Residue replacements in an antibody Fv designed against a Lachnospiraceae protein

The target is a dinitrogenase iron-molybdenum cofactor biosynthesis domain-containing protein from Lachnospiraceae.

Target sequence: MKKIAITVNNENDNIYWQFGHCPRFKVFEVNDENHIVSYGYLPAGDDQGGQKLEAMVQNDVSVIISEGMGPGVVDKIEEEGLSIDVYAGVKGKADDAIIKYLAGMLEDDLLTVH

Starting Fv, numbered sequentially along each chain: VH: EVQLVESGGGLVQPKGSLKLSCAASGFTFSKREFNWVRQAPGKGLEWVARIRPKTSNYVTYYADSVKDRFTISRDDSQSMLYLQMNNLKTEDTAMYYCVRDTAGYWGQGTSVTVSS VL: DIQMTQSPASLSASVGETVTITCRASGNIGYNLAWFQQKQGKSPQLLVYNAFDLKDGVPSRFSGSGSGTQYSLKINSLQPEDFGSYYCQHGYRTPLTFGGGTKLEIK

Backbone model:
């Protein structure tokens, strides 16, 4: 089982413009054959980017998808050796992004990450 | 641009061994799953093996026709994918392709001929 | 294991015609179906993934359709560069099996 978290706004499942200020996450659980077995929402509240990253670790998230991602979060993932992949520069709806990710067709924009 | 370059093919006798390599560039290697797919001369495509990324614990899968003879592996620090082929048979003769993810990007292939 | 039965095995058509190639899966594949083009002497190239989605750069005259166990690739207004071999593949679970192929030839 693998968990993928996508930043979303409060009103719908559009991807939020950045990780550090996102109000919640849509979290997908997938099996070893990349089948979606369930999904849910994780509120992010007023937490800062570092605290949101700790929430990802505590919830066993191994993939984060967002439009924007602060370099401090990326640096902390590398520094602590966390087994988390980040996809930045991703726009549109969370449901479209997860389908594209599972197909191996989701590219990331490394320029939006420090 | 995504590039996958296979190497290590050649002529080998039955029961011999060969190690194929795939050098990757233009993307973050460690995030991706990889597959080997082969095509016998004049024939269709056959999936051979899969290796998952680190976030999926590097789990490997094999076609029944190659299980226990072939080993897929990867080196994320060097962006290299490998296929160790042991106890080769004439039916292993094919062009071998390195594939990023299920099907999205293919290398040019490396040719393996198993013949006495 | 899920087997893919592709038809027709060969197809002749003229430039400007519309053709359809079909694949039947031996079990439900949940839209995890890809279509590839392979020109002689070249590696396969992805056209369609997840049954409906065009890979970036693929002309809009290609379209995929289907559900459950039956899927199709449609090529509208054939161009000279469209001739070659076509394969389907499911990605639902290992082994990731391919259809037998369709050779599309100029009439």
């Amino acid at each position: 089982m693998k968990k993928i978290a996508i930043t979303v706004n409060n009103e719908n499942d559009n991807i939020y413009w950045q990780f550090g200020h996102c109000p919640r996450f849509k979290v997908f659980e997938v099996n070893d054959e990349n089948h979606i077995v369930s999904y849910g929402y994780l509120p992010a509240g007023d937490d800062q980017g570092g605290q949101k990253l700790e929430a990802m670790v505590q919830n066993d998230v191994s993939v984060i998808i967002s439009e924007g991602m602060g370099p401090g979060v990326v640096d902390k993932i590398e520094e602590e050796g966390l087994s988390i992949d980040v996809y930045a520069g991703v726009k549109g709806k969370a449901d479209d992004a997860i389908i594209k990710y599972l197909a191996g067709m989701l590219e990331d924009d490394l320029l939006t990450v420090h | 641009e995504v590039q996958l370059v296979e190497s290590g093919g050649g002529l080998v006798q039955p029961k011999g061994s060969l190690k194929l390599s795939c050098a990757a560039s233009g993307f973050t290697f460690s995030k991706r799953e990889f597959n080997w797919v082969r095509q016998a001369p004049g024939k269709g495509l056959e999936w051979v093996a899969r290796i998952r990324p680190k976030t999926s614990n590097y789990v490997t899968y094999y076609a029944d026709s190659v299980k226990d003879r072939f080993t897929i592996s990867r080196d994320d620090s060097q962006s290299m994918l490998y296929l160790q082929m042991n106890n080769l048979k004439t039916e292993d003769t094919a062009m071998y392709y390195c594939v990023r993810d299920t099907a999205g990007y293919w290398g040019q292939g490396t040719s393996v001929t198993v013949s006495s | 294991d899920i087997q893919m039965t592709q038809s027709p095995a060969s197809l002749s058509a003229s430039v400007g015609e519309t053709v359809t190639i079909t694949c039947r899966a031996s079990g439900n594949i949940g839209y995890n179906l890809a279509w590839f083009q392979q020109k002689q002497g070249k590696s396969p190239q992805l056209l369609v993934y997840n049954a409906f989605d065009l890979k970036d750069g693929v002309p809009s005259r290609f379209s995929g359709s289907g559900s459950g166990t039956q899927y199709s690739l449609k090529i509208n207004s054939l161009q000279p560069e469209d001739f070659g071999s076509y394969y389907c593949q499911h990605g639902y679970r290992t082994p990731l099996t391919f259809g037998g192929g369709t050779k599309l030839e100029i009439k």

All structures and outcomes below are computational predictions, evaluated at the binding interface, rather than measurements.

Candidate 1. Heavy-chain Thr28His and Thr55Asn are made together. Thr28 only grazes target Leu110, whereas Thr55, in CDR-H2, hydrogen-bonds to target Lys2 and Asp85 and lies against Ser62. The candidate ranks far lower than the starting design, which remains the parent sequence. No reliable binding mode emerges, so neither replacement can be singled out.

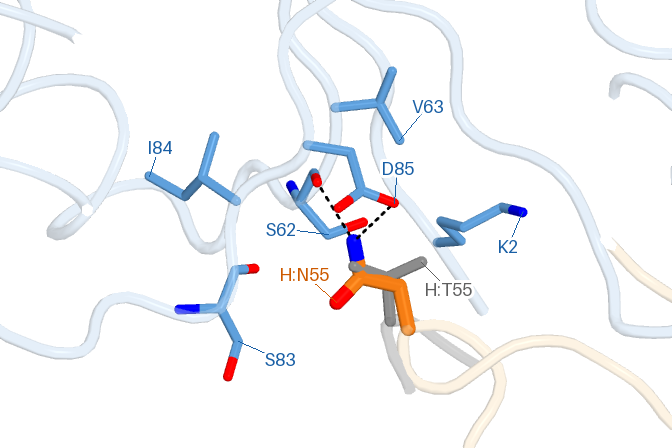
Heavy-chain Thr55Asn, with the old side chain gray, the new one orange, and target residues including Lys2, Ser62 and Asp85 blue. These views use one predicted model apiece and draw its polar contacts as dashes; the description keeps to bonds found in a majority of the models.

Candidate 2. Heavy-chain Thr55Asn is paired with light-chain Arg93Thr, which replaces a CDR-L3 arginine resting against target Glu33. The pair is predicted to destabilize the complex severely and is discarded. The Fv's placement is again uncertain. Suspicion falls on the shared Asn55, whose amide may fit poorly between target Lys2 and Asp85.

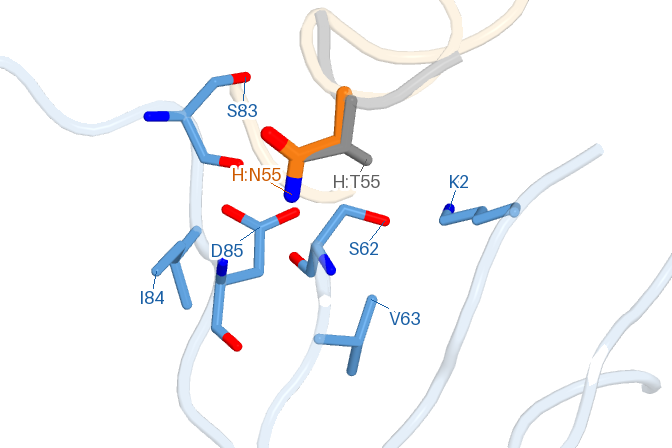
Heavy-chain Thr55Asn, overlaid on the parent pose, near target Lys2, Ser62 and Asp85.

Candidate 3. Heavy-chain Thr28His, beside target Leu110, accompanies light-chain Tyr49Trp, at a framework position touching target Ala103 and Met105. The predicted effect is positive, and both replacements enter the parent sequence. His28 meets target Asp108, while Trp49 keeps the tyrosine's contacts and adds target Lys100. Elsewhere, heavy-chain Arg52 gains a hydrogen bond to the target Asp32 backbone, and heavy-chain Tyr61 reaches target Glu33. Both larger side chains plausibly bury more surface, though their contributions cannot be separated.

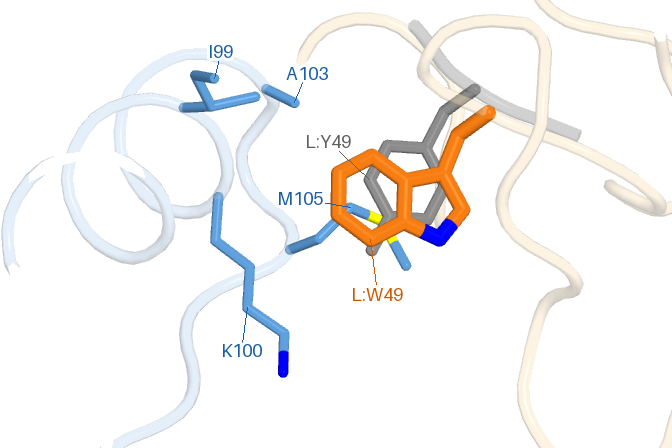
Light-chain Tyr49Trp with target Ile99, Lys100, Ala103 and Met105.

Candidate 4. The replacements are heavy-chain Thr55Ser and light-chain Tyr92Ile. In the parent sequence, Thr55 bonds to target Lys2 and touches Ser62, while Tyr92 lies against target His35 and hydrogen-bonds to it through its own backbone. The candidate is greatly inferior by the score and is dropped. The Lys2 and His35 contacts persist, but Ser55 misses Ser62, and light-chain Arg93 leaves target Glu33. Looser packing may contribute, although these modest changes hardly explain so large a decline.

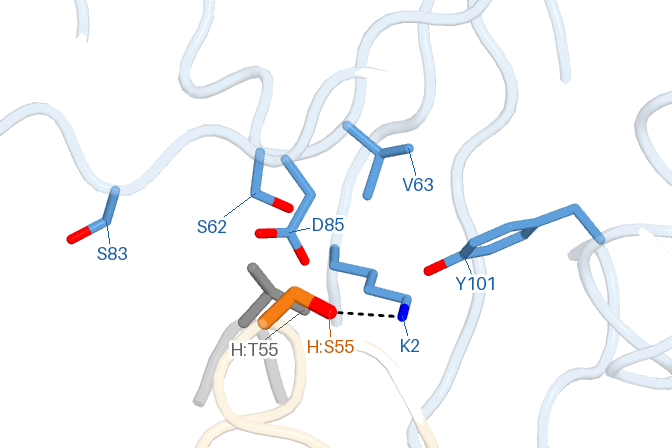
Heavy-chain Thr55Ser near target Lys2, Ser62 and Asp85.

Candidate 5. Heavy-chain Lys31Val is combined with heavy-chain Thr55Leu, next to target Lys2. Lys31, in CDR-H1, lies along target Asp85 and Tyr87, bonds to the Val86 backbone and forms a salt bridge with Asp108. The combination is predicted to be strongly deleterious and is not kept. The complex has no dependable geometry, perhaps because neither aliphatic side chain can supply the former polar contacts.

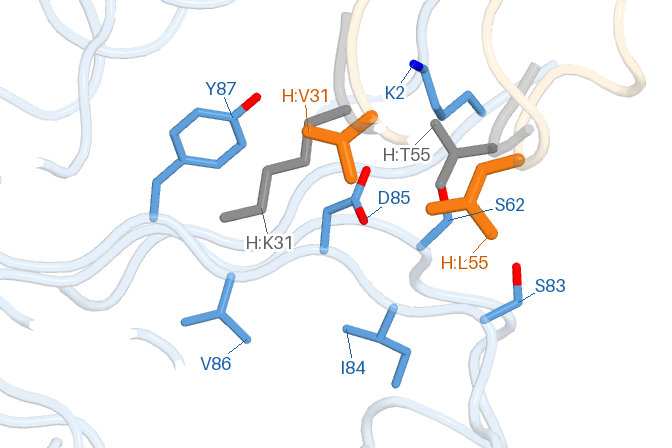
Heavy-chain Lys31Val and Thr55Leu, overlaid on the parent pose, near target Lys2, Asp85, Val86 and Tyr87.

Candidate 6. Heavy-chain Tyr105Phe and light-chain Asn50Arg alter residues that only brush target Glu107 and Ile99, respectively. Together they are predicted to be neutral, and the parent sequence stands. Phe105 remains in marginal contact, while Arg50 settles against Ile99. That added contact may be worth little, or may be offset by the missing hydroxyl.

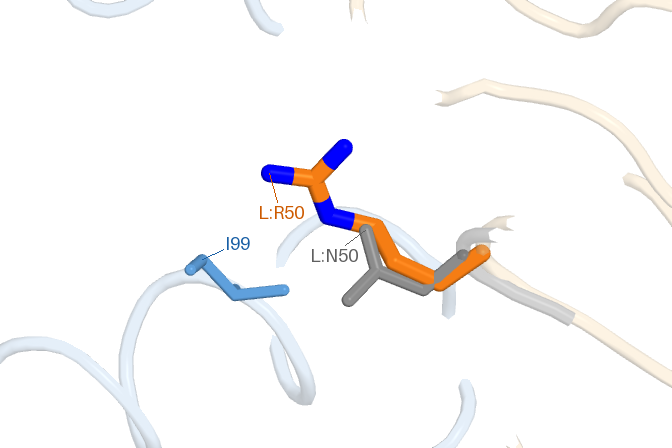
Light-chain Asn50Arg beside target Ile99.

Candidate 7. Light-chain Trp49Tyr reverts the residue covering target Lys100, Ala103 and Met105, and light-chain Lys55Asp reverses a charge at the edge of Met105. The predicted effect is strongly negative, so neither is retained. No binding mode is well defined. Since the starting design accommodates Tyr49, the likelier cause is Asp55, a carboxylate near a nonpolar methionine in an acidic target loop.

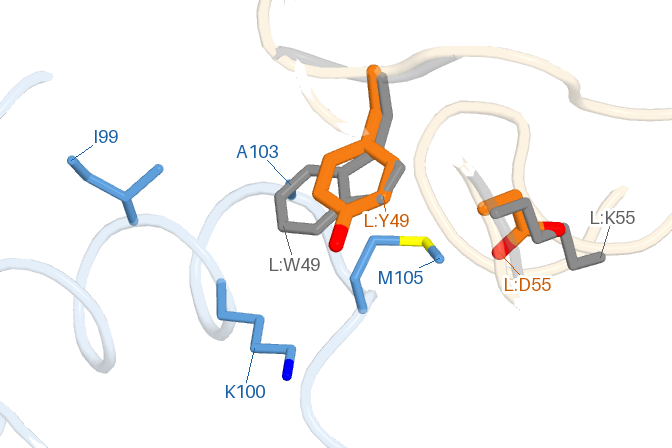
Light-chain Trp49Tyr and Lys55Asp, overlaid on the parent pose, near target Lys100, Ala103 and Met105.

Candidate 8. Light-chain Arg93Glu alone reverses the charge of a residue touching target Glu33. It ranks about level with the parent sequence and is not adopted. Glu93 makes the same contact, suggesting that charge matters little at this position.

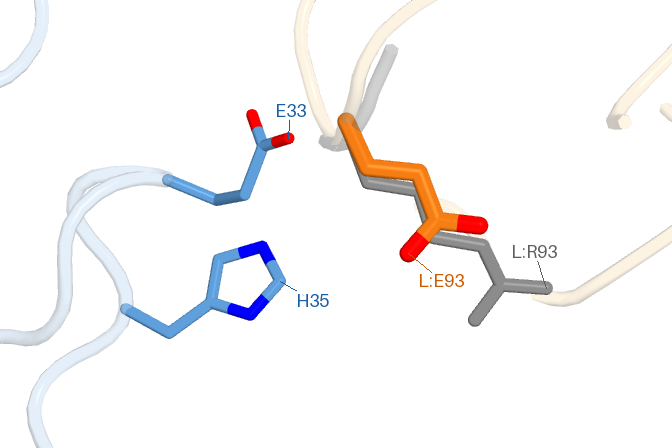
Light-chain Arg93Glu with target Glu33 and His35.

Candidate 9. Heavy-chain Arg50Asn and Lys54Leu both fall in CDR-H2, where Arg50 forms a salt bridge with target Glu33 and Lys54 scarcely reaches target Ser83. This candidate ranks far lower and is set aside. Its contacts cannot be assigned reliably. Loss of the salt bridge is a plausible cause, although the leucine may also contribute.

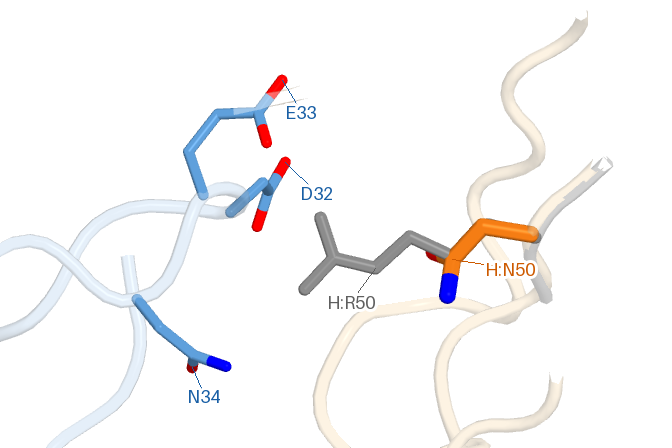
Heavy-chain Arg50Asn, overlaid on the parent pose, near target Asp32, Glu33 and Asn34.

Candidate 10. Heavy-chain Lys31Tyr replaces the lysine that contacts target Asp85, Val86 and Tyr87 and pairs with Asp108. This single replacement is predicted to stabilize the complex and joins the parent sequence. Tyr31 preserves the packing and the Val86 backbone bond, and now rests against Asp108. The heavy-chain His28 backbone also gains a hydrogen bond to Asp108. The broad ring and the added bond apparently outweigh the lost salt bridge.

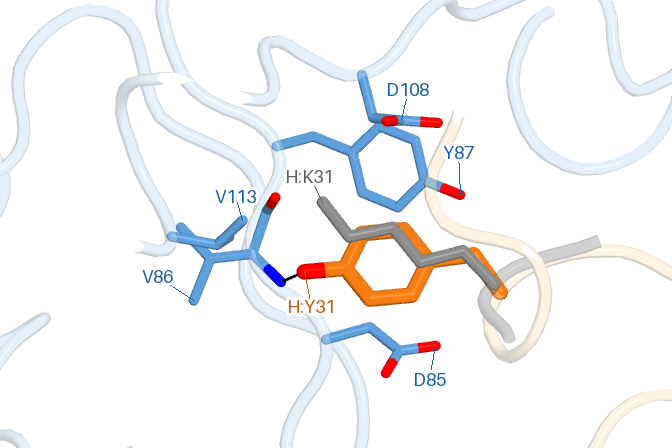
Heavy-chain Lys31Tyr with target Asp85, Val86, Tyr87 and Asp108.

Candidate 11. Heavy-chain Lys54Arg and Thr55Ser change adjacent residues, the first grazing target Ser83 and the second contacting target Lys2 and Ser62. Superior by the score, the candidate becomes the parent sequence. Arg54 hydrogen-bonds to Ser83 and forms a salt bridge with target Asp85, while Ser55 keeps only the Lys2 bond. The guanidinium's reach probably explains the gain, though it is not tested alone. Serine's acceptability here suggests that light-chain Ile92 harms candidate 4, unless Arg54 is compensating for the serine.

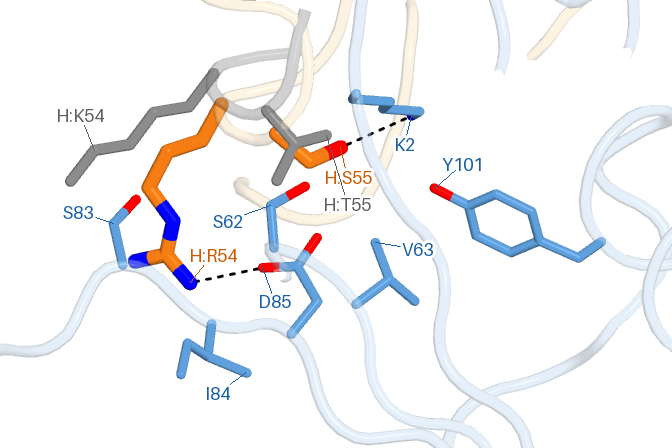
Heavy-chain Lys54Arg and Thr55Ser near target Lys2, Ser62, Ser83 and Asp85.

Candidate 12. Heavy-chain Ser56Tyr and Tyr105Asp replace hydrogen-bond partners of target Lys2 and Glu107, respectively. They are predicted to be highly deleterious and are not carried forward. The Fv finds no convincing orientation. Tyr56 may crowd the space around Lys2, and Asp105 may repel Glu107.

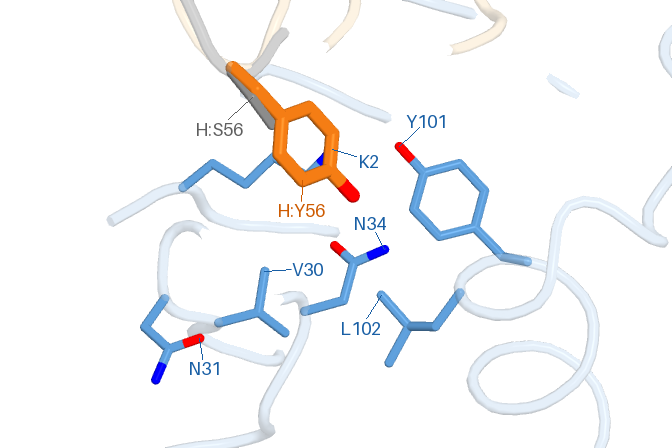
Heavy-chain Ser56Tyr, overlaid on the parent pose, near target Lys2, Asn34 and Tyr101.

Candidate 13. Heavy-chain Tyr31Met and Tyr105Leu exchange two aromatic residues. Tyr31 contacts target Asp85, Val86, Tyr87 and Asp108, and Tyr105 bonds to target Glu107. The candidate ranks lower, leaving the parent sequence unchanged. Met31 still touches Asp85 and Tyr87 but loses the Val86 bond and the Asp108 contact, and Leu105 has no persistent partner. Losses at either position could account for the decline.

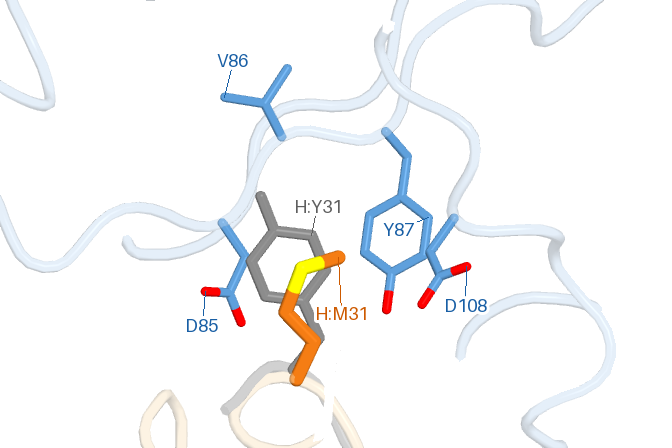
Heavy-chain Tyr31Met with target Asp85, Val86, Tyr87 and Asp108.

Candidate 14. Heavy-chain His28Asp comes with light-chain Arg93Met. His28 hydrogen-bonds to target Asp108 and lies against Leu110, while Arg93 touches target Glu33. The pair is predicted to destabilize the complex greatly and is discarded. No trustworthy arrangement results. Because light-chain position 93 tolerates glutamate, repulsion between Asp28 and target Asp108 is the more likely explanation.

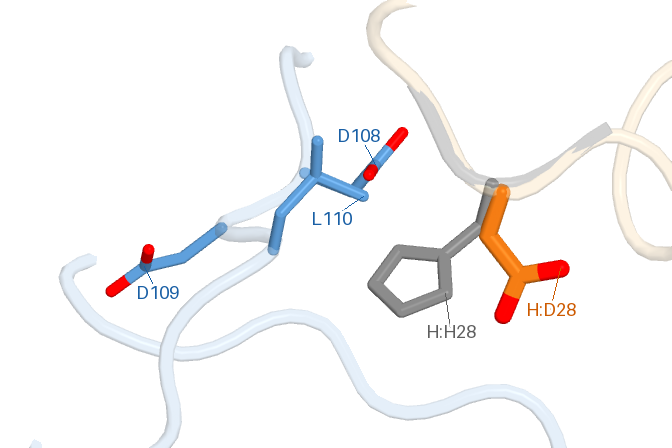
Heavy-chain His28Asp, overlaid on the parent pose, near target Asp108, Asp109 and Leu110.

Candidate 15. Heavy-chain Arg52Tyr is paired with light-chain Tyr92Asn. Arg52 bonds to target Asn34 and the Asp32 backbone, though it sits near the like charge of Lys2, and Tyr92 engages target His35. By the score the candidate is far inferior, and it is not kept. Both new residues merely skim the target. Heavy-chain Arg50 and the light-chain Thr94 backbone lose their bonds to target Glu33, and heavy-chain Ser55 loses Lys2, suggesting that this whole side of the interface shifts.

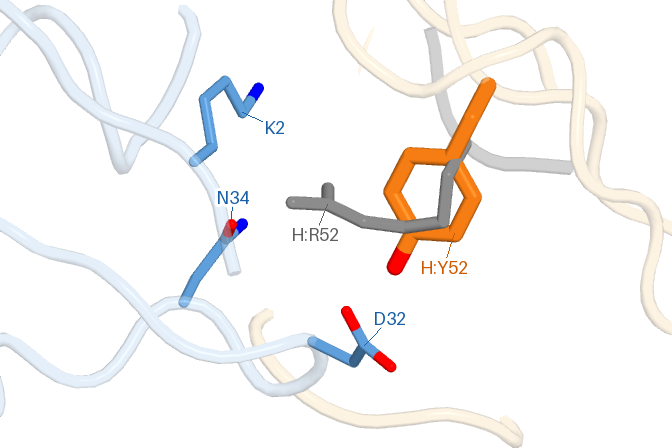
Heavy-chain Arg52Tyr with target Lys2, Asp32 and Asn34.

The best design overall is candidate 11, which ranks far higher than the start and has a confidently predicted interface. It carries heavy-chain Thr28His, Lys31Tyr, Lys54Arg and Thr55Ser, and light-chain Tyr49Trp.

Final sequence: VH: EVQLVESGGGLVQPKGSLKLSCAASGFHFSYREFNWVRQAPGKGLEWVARIRPRSSNYVTYYADSVKDRFTISRDDSQSMLYLQMNNLKTEDTAMYYCVRDTAGYWGQGTSVTVSS VL: DIQMTQSPASLSASVGETVTITCRASGNIGYNLAWFQQKQGKSPQLLVWNAFDLKDGVPSRFSGSGSGTQYSLKINSLQPEDFGSYYCQHGYRTPLTFGGGTKLEIK

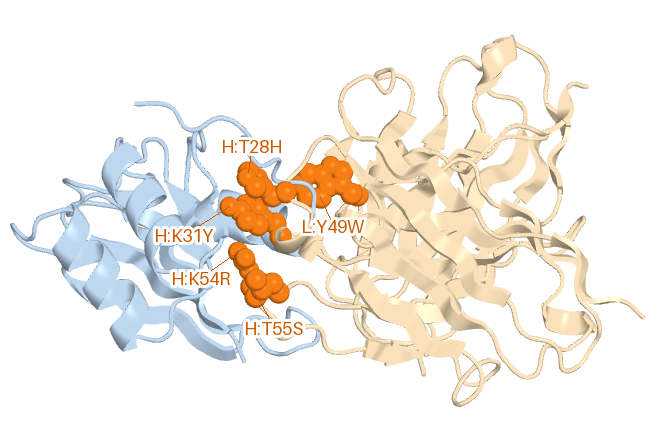
The whole final complex, with the target pale blue, the binder pale orange, and side chains that differ from the start as orange spheres.

The predictions favor a binder that meets this target's acidic residues with cationic and hydrogen-bonding side chains. Heavy-chain Arg32 and Arg100 pair with target Glu107, Arg50 with target Glu33, and Arg54 with target Asp85. Heavy-chain Arg52 and light-chain Thr94 add hydrogen bonds to the target loop from Asp32 to Asn34, and small hydroxyl residues at heavy-chain positions 55 and 56 suit target Lys2.

Rings are favored for packing, most clearly heavy-chain Tyr31 across target Asp85, Tyr87 and Asp108. Evidence from paired replacements also supports heavy-chain His28 at target Asp108, light-chain Trp49 over target Lys100, Ala103 and Met105, and light-chain Tyr92 at target His35. With the same caution about pairs, the predictions disfavor larger residues at heavy-chain 55 and 56, removal of heavy-chain Arg50 or Arg52, and aspartate at heavy-chain 28 or 105 or light-chain 55, near the target's acidic C-terminal loop.